Student: The target is ribosome-binding factor A from Candidatus Hakubella thermalkaliphila: MVRVKSIRVQRLEETIKEELSQLLHQKIKDPRIGFVTITDVELSPDLRRAVIFITIMGDDEEKEKTMAGLKSALGFLRGELDQRLKLKCSPALEFNLDRSIDKGLRIASLLKEIDRE

The starting antibody Fv, numbered sequentially along each chain, is: VH: DVQLQESGPSLVKPSQTLSLTCSVTGDSFSGNWWSWIRKFPGNRLEYMGYVDYGGNTFYNPSLKSRISITRDTSKNQYYLDLNSVTTEDTATYYCANRNLFYWGQGTLVTVSA VL: DIVLTQSPATLSVTPGNSVSLSCRASQSVLSLLHWYQQKSHESPRLLIKYGSTRESGIPSRFRGRGRGTRFRLSINSVETEDFGMYFCQQSYSPLATFGGGTKLEIK

Folding the sequences together gives this model.
């Protein structure tokens, strides 16, 4: 059975994606944080958590610095998001790398695992 | 308030290196990066690239073999070097901040023999 | 590269009339699209950021709307100081790109 998200959840995910993209572009000043693009947002069914899928430009070192900077900025970003969404309680944020930017390496790794099995 | 001003030669000969300076005043360096953009005759705008506070760069792939963007944080200055120029590099060159919301006045560079 | 296609290339209008300018992106840029005005021999002036947010000091006759791939800039009751070039620009990609521009000129 395919799980269907409500229209309200889909709209909220898109709104978070847009507002958080603006916040990352406009208000982040931490020098550890490079260029970040939000590719997707997944809300938990209870709307208390949001997983933010991102791509980060640069090598592995720059990606690590950016992830550290984003982690330290979670409270700030959540507070700004609260104001923009006008929600009683905005979801807790978690940033995850979207592995599709490393698609070639990911595909090669997956094919290697398949060959072994 | 942030103010950006481009400086450098207005005339460069073909095959030489175009070198420009962006001087930044009234800003904290923390968390900023700086971009170069150019406008060709005919009003086409082209993003050239940036350097961030940590010295990391991004370059437009169309320019990647010819472009270098560097900085001197002690002077609050950012530099553009474009190698092996041709007449097609004739343009008005701008520096701008991270989000491109603040631009310098621009400087016209003509590439001519 | 994300291509931004602006239309029309030229808009002739009598002052007092209203106009609408279009910008289409070759892929979604979310709301990360911005509008600039540029007059002869000047640097670009930010009008609208993030699709619909007016920059401080921009008259309310300028309004932006759109998201994803389709964006519009409206100018209600065009004034003589509004004539010039208008560009859209996306900041979704590290490679910023600009539209080809719309020239707003007096009819």

All structures and binding effects here are computed, not measured.

Is the mutant with heavy Y50V, R98V and F101T a predicted upgrade or downgrade?

Tutor: A large downgrade, with no reliable pose. In CDR-H3, heavy R98 hydrogen-bonds to the target's I28 backbone and heavy F101 packs against target H25, while heavy Y50 grazes target F35 and M57. Shrinking all three may remove too much support.

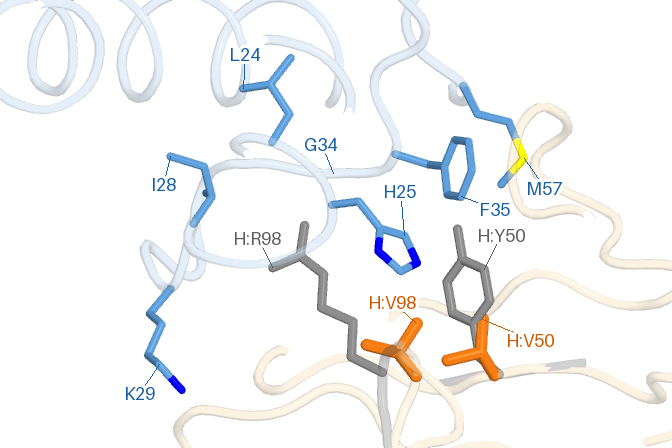
Heavy R98V and Y50V overlaid on the earlier pose near target I28, F35 and M57, with old side chains gray, new ones orange and target residues blue. Here and below, any dashes link polar atoms that lie close in one sampled model; a bond that most other predictions lack is treated as absent in the text.

Student: With heavy N99S and light Y92R, does the predicted hold change?

Tutor: Yes, it improves, making this the incumbent. Heavy S99 gives up most of the packing against target H25. In CDR-L3, light R92 trades contacts with target T37 for a hydrogen bond to the I38 backbone, which may outweigh repulsion from nearby target K17.

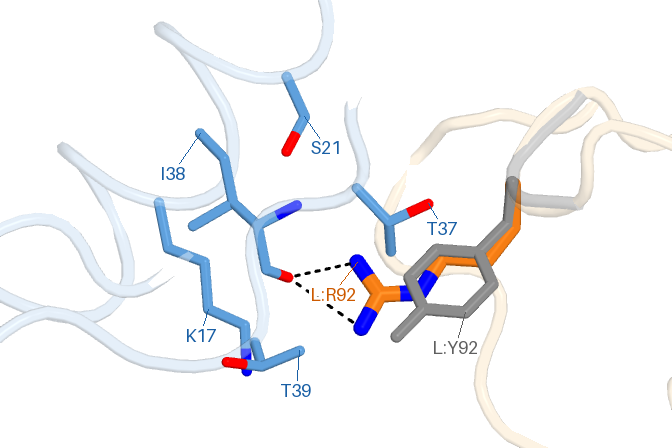
Light Y92R beside target K17, T37 and I38.

Student: True or false: heavy R98D with light S93R barely changes predicted binding.

Tutor: False; it deteriorates sharply, leaving no trustworthy pose. Heavy R98 rests against target I28, and light S93 brushes target F35. Either the charge reversal or the added bulk could be responsible.

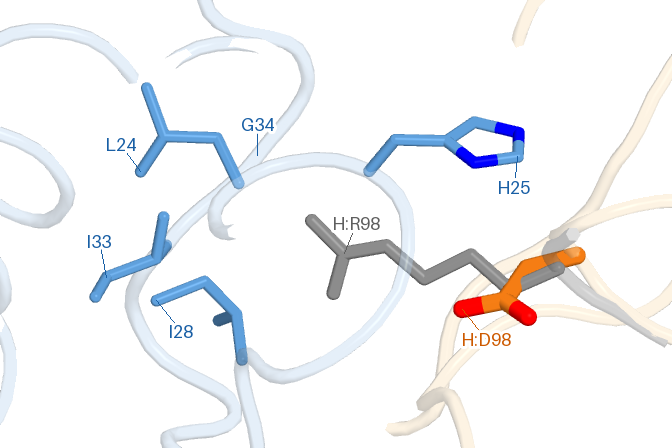
Heavy R98D overlaid on the earlier pose near target H25 and I28.

Student: I need something predicted to match the incumbent at least. Does heavy D52R with light L30E clear that bar?

Tutor: Yes, it surpasses and replaces it. In CDR-H2, heavy D52 has no lasting contact, whereas arginine reaches the target's P31 backbone and forms a salt bridge with E62. In CDR-L1, light E30 turns packing against target K17 into a salt bridge. Both complement the target's charges, so either may help.

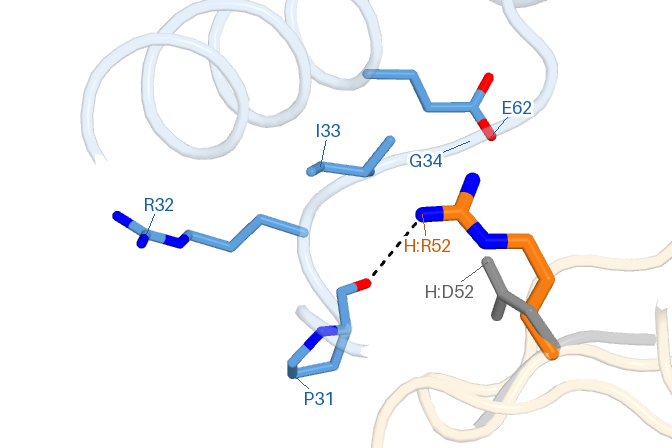
Heavy D52R beside target P31 and E62.

Student: Is heavy N56H with F101I modelled as stronger or weaker?

Tutor: Much weaker, with no dependable pose. In the incumbent, heavy N56 hydrogen-bonds to target E62, and heavy F101 lies against target H25 and Q26. Isoleucine may be a poor substitute for that flat ring, though the replacements aren't separated here.

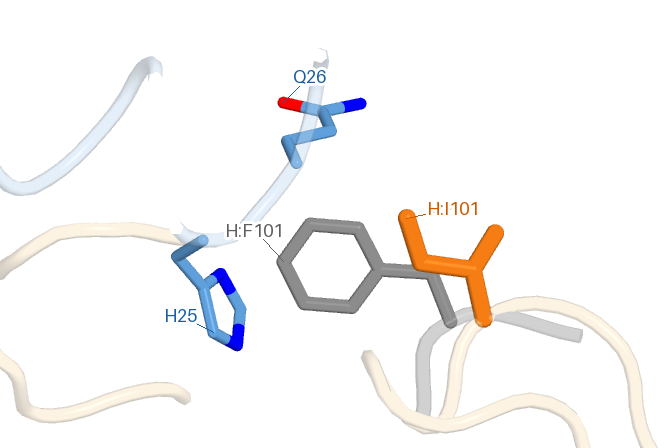
Heavy F101I overlaid on the earlier pose beside target H25 and Q26.

Student: Are heavy G55D and S99R with light E30L a predicted upgrade or downgrade?

Tutor: An upgrade, and the new incumbent. Heavy S99 has one backbone hydrogen bond to target H25; arginine bonds to the backbones of both H25 and Q26 and packs against them, as heavy F101 loses those contacts. Light L30 exchanges the salt bridge for packing on target K17 and E18. Heavy 55 makes no steady contact either way. Arginine's reach may help, but nothing isolates it.

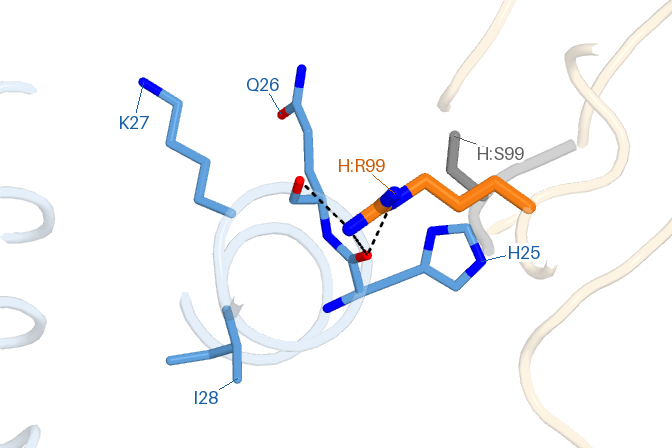
Heavy S99R beside target H25 and Q26.

Student: Do heavy R99T and light S31N alter the expected hold?

Tutor: Not really, so the incumbent stays. Heavy T99 only packs against target H25, but heavy R98 picks up the bond to that residue's backbone, perhaps compensating. Light N31 keeps serine's hydrogen bond to target Q22 and adds packing on E18.

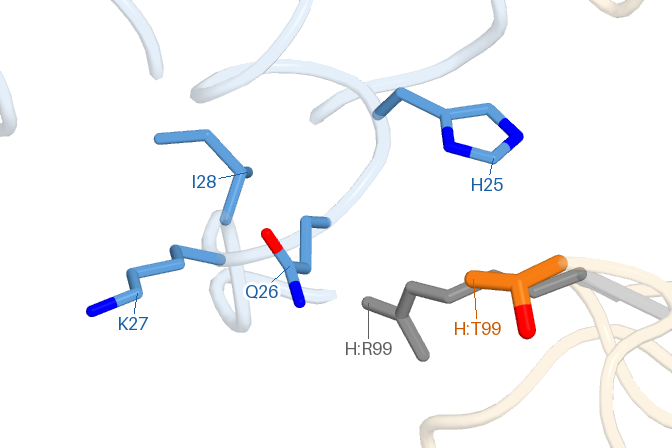
Heavy R99T beside target H25 and Q26.

Student: True or false: heavy N56T with R99K changes predicted binding very little.

Tutor: True. Lysine, also long and positive, preserves the packing on target H25 and Q26 and the bond to Q26's backbone. Heavy T56 largely withdraws from target E62, suggesting that this packing is dispensable.

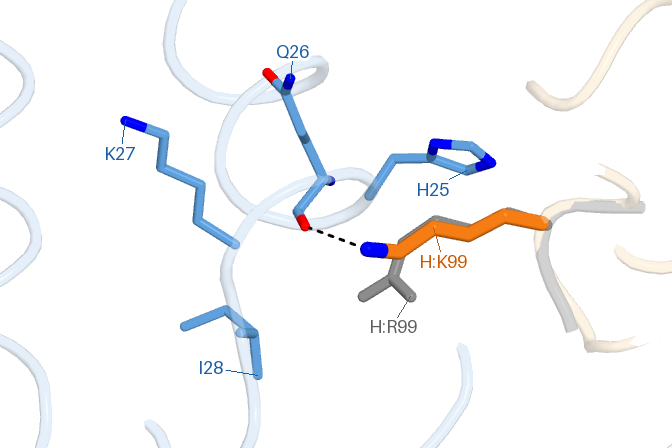
Heavy R99K beside target H25 and Q26.

Student: Are heavy G31T and F58W with light L30V predicted to be at least as good as the incumbent?

Tutor: Yes, they match it without displacing it. In CDR-H1, heavy T31 adds packing against target P31, while heavy W58, despite its larger ring, loses most contact with target M57. Light V30 covers target K17 and E18 as leucine does. Gains and losses may cancel.

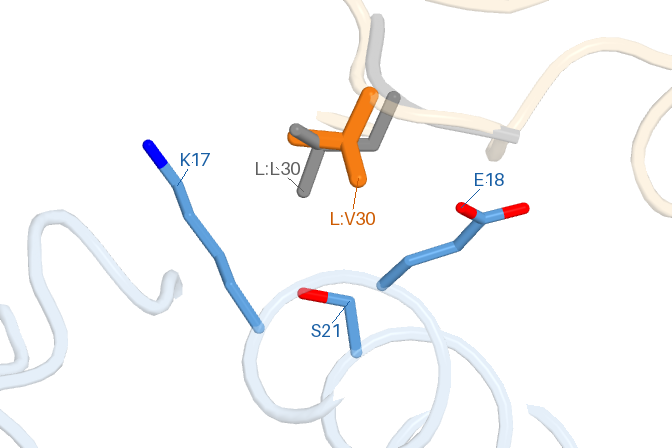
Light L30V beside target K17, E18 and S21.

Student: Is heavy Y50F with N56Y a stronger or weaker binder in the predictions?

Tutor: Neither; it is equivalent. Without the hydroxyl, heavy F50 settles against target M57. Heavy Y56 retains packing on target E62 and adds a hydrogen bond to E61. These extra contacts bring no evident benefit.

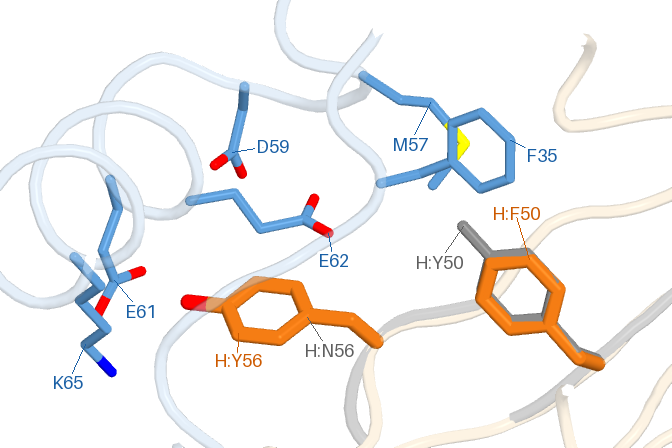
Heavy N56Y and Y50F near target M57, E61 and E62.

Student: Is heavy R99P with light L30I a computed upgrade or downgrade?

Tutor: A large downgrade, and the binder sits differently. Heavy P99 loses the contacts with target H25 and Q26, while light I30 leaves target K17 and E18 and merely grazes T55 and D98. Since leucine and valine both suit light 30, I suspect proline, which restricts the loop's backbone and lacks an amide hydrogen.

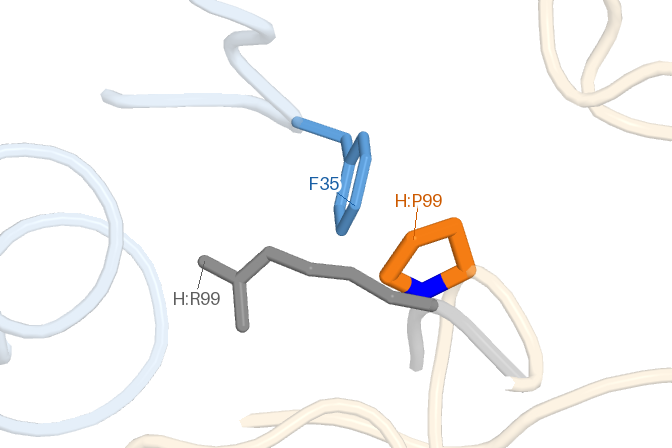
Heavy R99P near target F35, with the old binder overlaid on the new pose.

Student: If we swap in light S31K and P94W, does the modelled hold differ?

Tutor: Not appreciably. Light K31 trades the hydrogen bond to target Q22 for a salt bridge with E19 and packing on E18. Light W94 covers target F35 and M57 just as proline does, so this greasy patch seems to accept extra bulk without rewarding it.

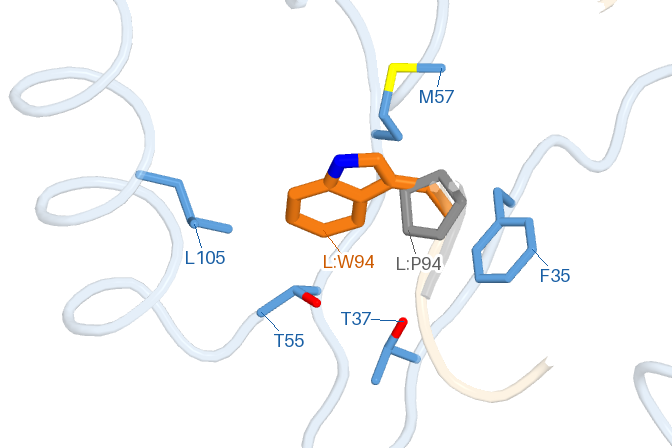
Light P94W near target F35 and M57, with the old binder overlaid on the new pose.

Student: True or false: heavy Y53F with R98K has little effect on predicted binding.

Tutor: True. Heavy F53 still lies against target P31, so the hydroxyl seems unnecessary. Heavy K98, like arginine, only skims target L24 and H25. Such light contact doesn't explain the collapses involving valine and aspartate here; length or charge may matter, but both came with other replacements.

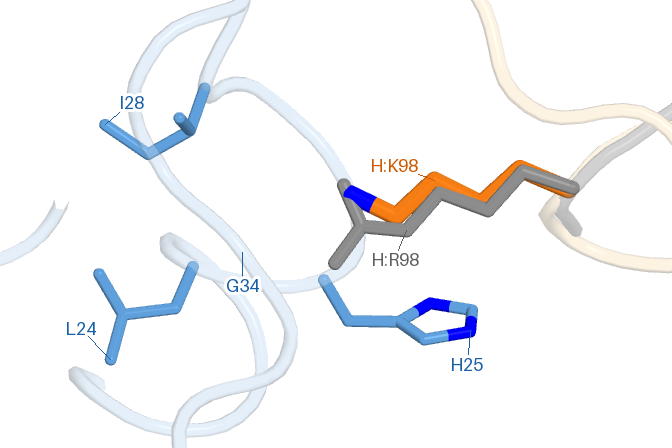
Heavy R98K near target L24, H25 and I28.

Student: Does heavy N56H with light P94I reach the incumbent's predicted level?

Tutor: Yes, it draws level. Heavy H56 adds a hydrogen bond to target E62, and light I94 preserves packing on target F35 and M57, though heavy F58 loses M57. Histidine's acceptability here points to heavy F101I in the earlier collapse, although the surrounding sequence differs.

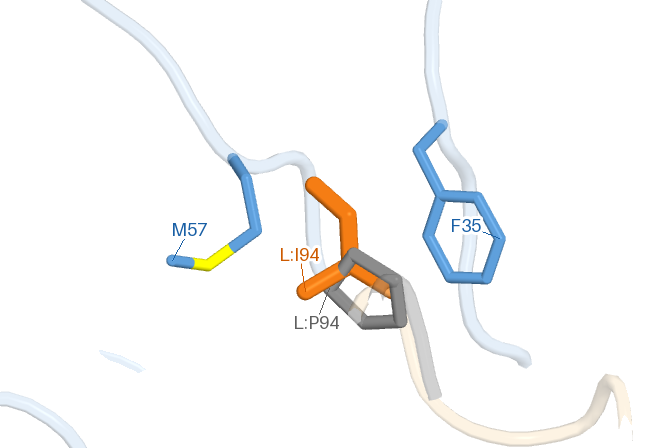
Light P94I beside target F35 and M57, with the old binder overlaid on the new pose.

Student: Is light Y50K with S91N expected to bind more strongly or more weakly?

Tutor: Far more weakly, with no credible pose. In CDR-L2, light Y50 packs along target Q22, H25 and Q26, and both it and light S91 hydrogen-bond to H25. Losing the ring or crowding the serine's space could disrupt that arrangement.

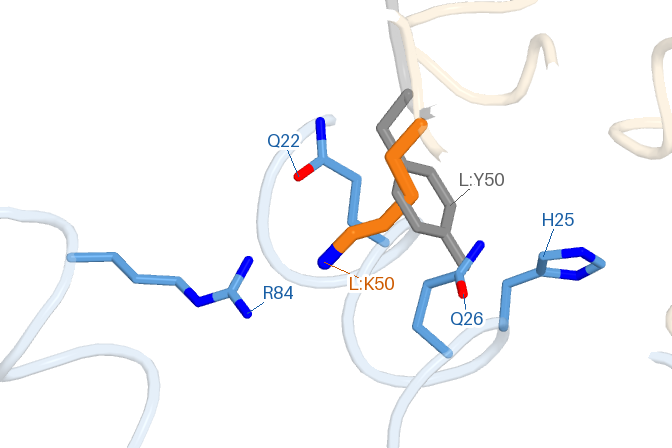
Light Y50K near target Q22, H25 and Q26.

Student: Which design is best overall, and what does this target want?

Tutor: The incumbent, carrying heavy D52R, G55D and N99R with light Y92R, is predicted to bind far better than the start: VH: DVQLQESGPSLVKPSQTLSLTCSVTGDSFSGNWWSWIRKFPGNRLEYMGYVRYGDNTFYNPSLKSRISITRDTSKNQYYLDLNSVTTEDTATYYCANRRLFYWGQGTLVTVSA VL: DIVLTQSPATLSVTPGNSVSLSCRASQSVLSLLHWYQQKSHESPRLLIKYGSTRESGIPSRFRGRGRGTRFRLSINSVETEDFGMYFCQQSRSPLATFGGGTKLEIK

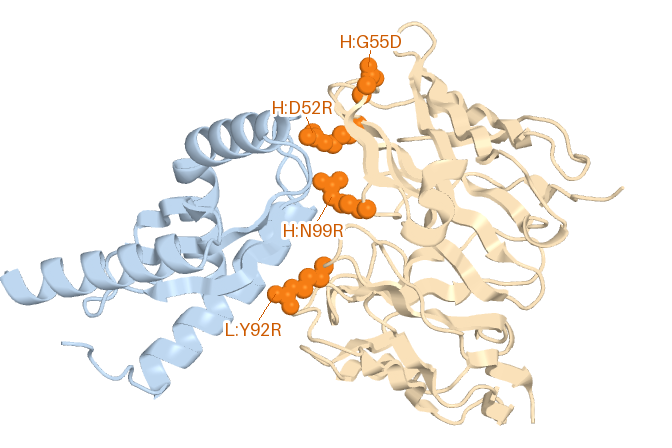
The final complex, with the target pale blue, the binder pale orange and side chains differing from the start as orange spheres.

The predictions favor surrounding target H25 with an aromatic at light 50, a small hydrogen-bonding residue at light 91, and arginine at heavy 99, where lysine or threonine can also serve. They favor arginines at heavy 52, reaching target E62 and the P31 backbone, and light 92, reaching the I38 backbone. Heavy W33, heavy F58 and a nonpolar light 94 cover the target's F35 and M57 patch, a ring at heavy 53 meets target P31, and light R67 pairs with target E18.

Heavy 56 and light 31 are permissive. With the caution that replacements always come in groups, the predictions argue against proline at heavy 99, short or acidic residues at heavy 98, losing heavy F101's ring, and disturbing light Y50 and S91 together.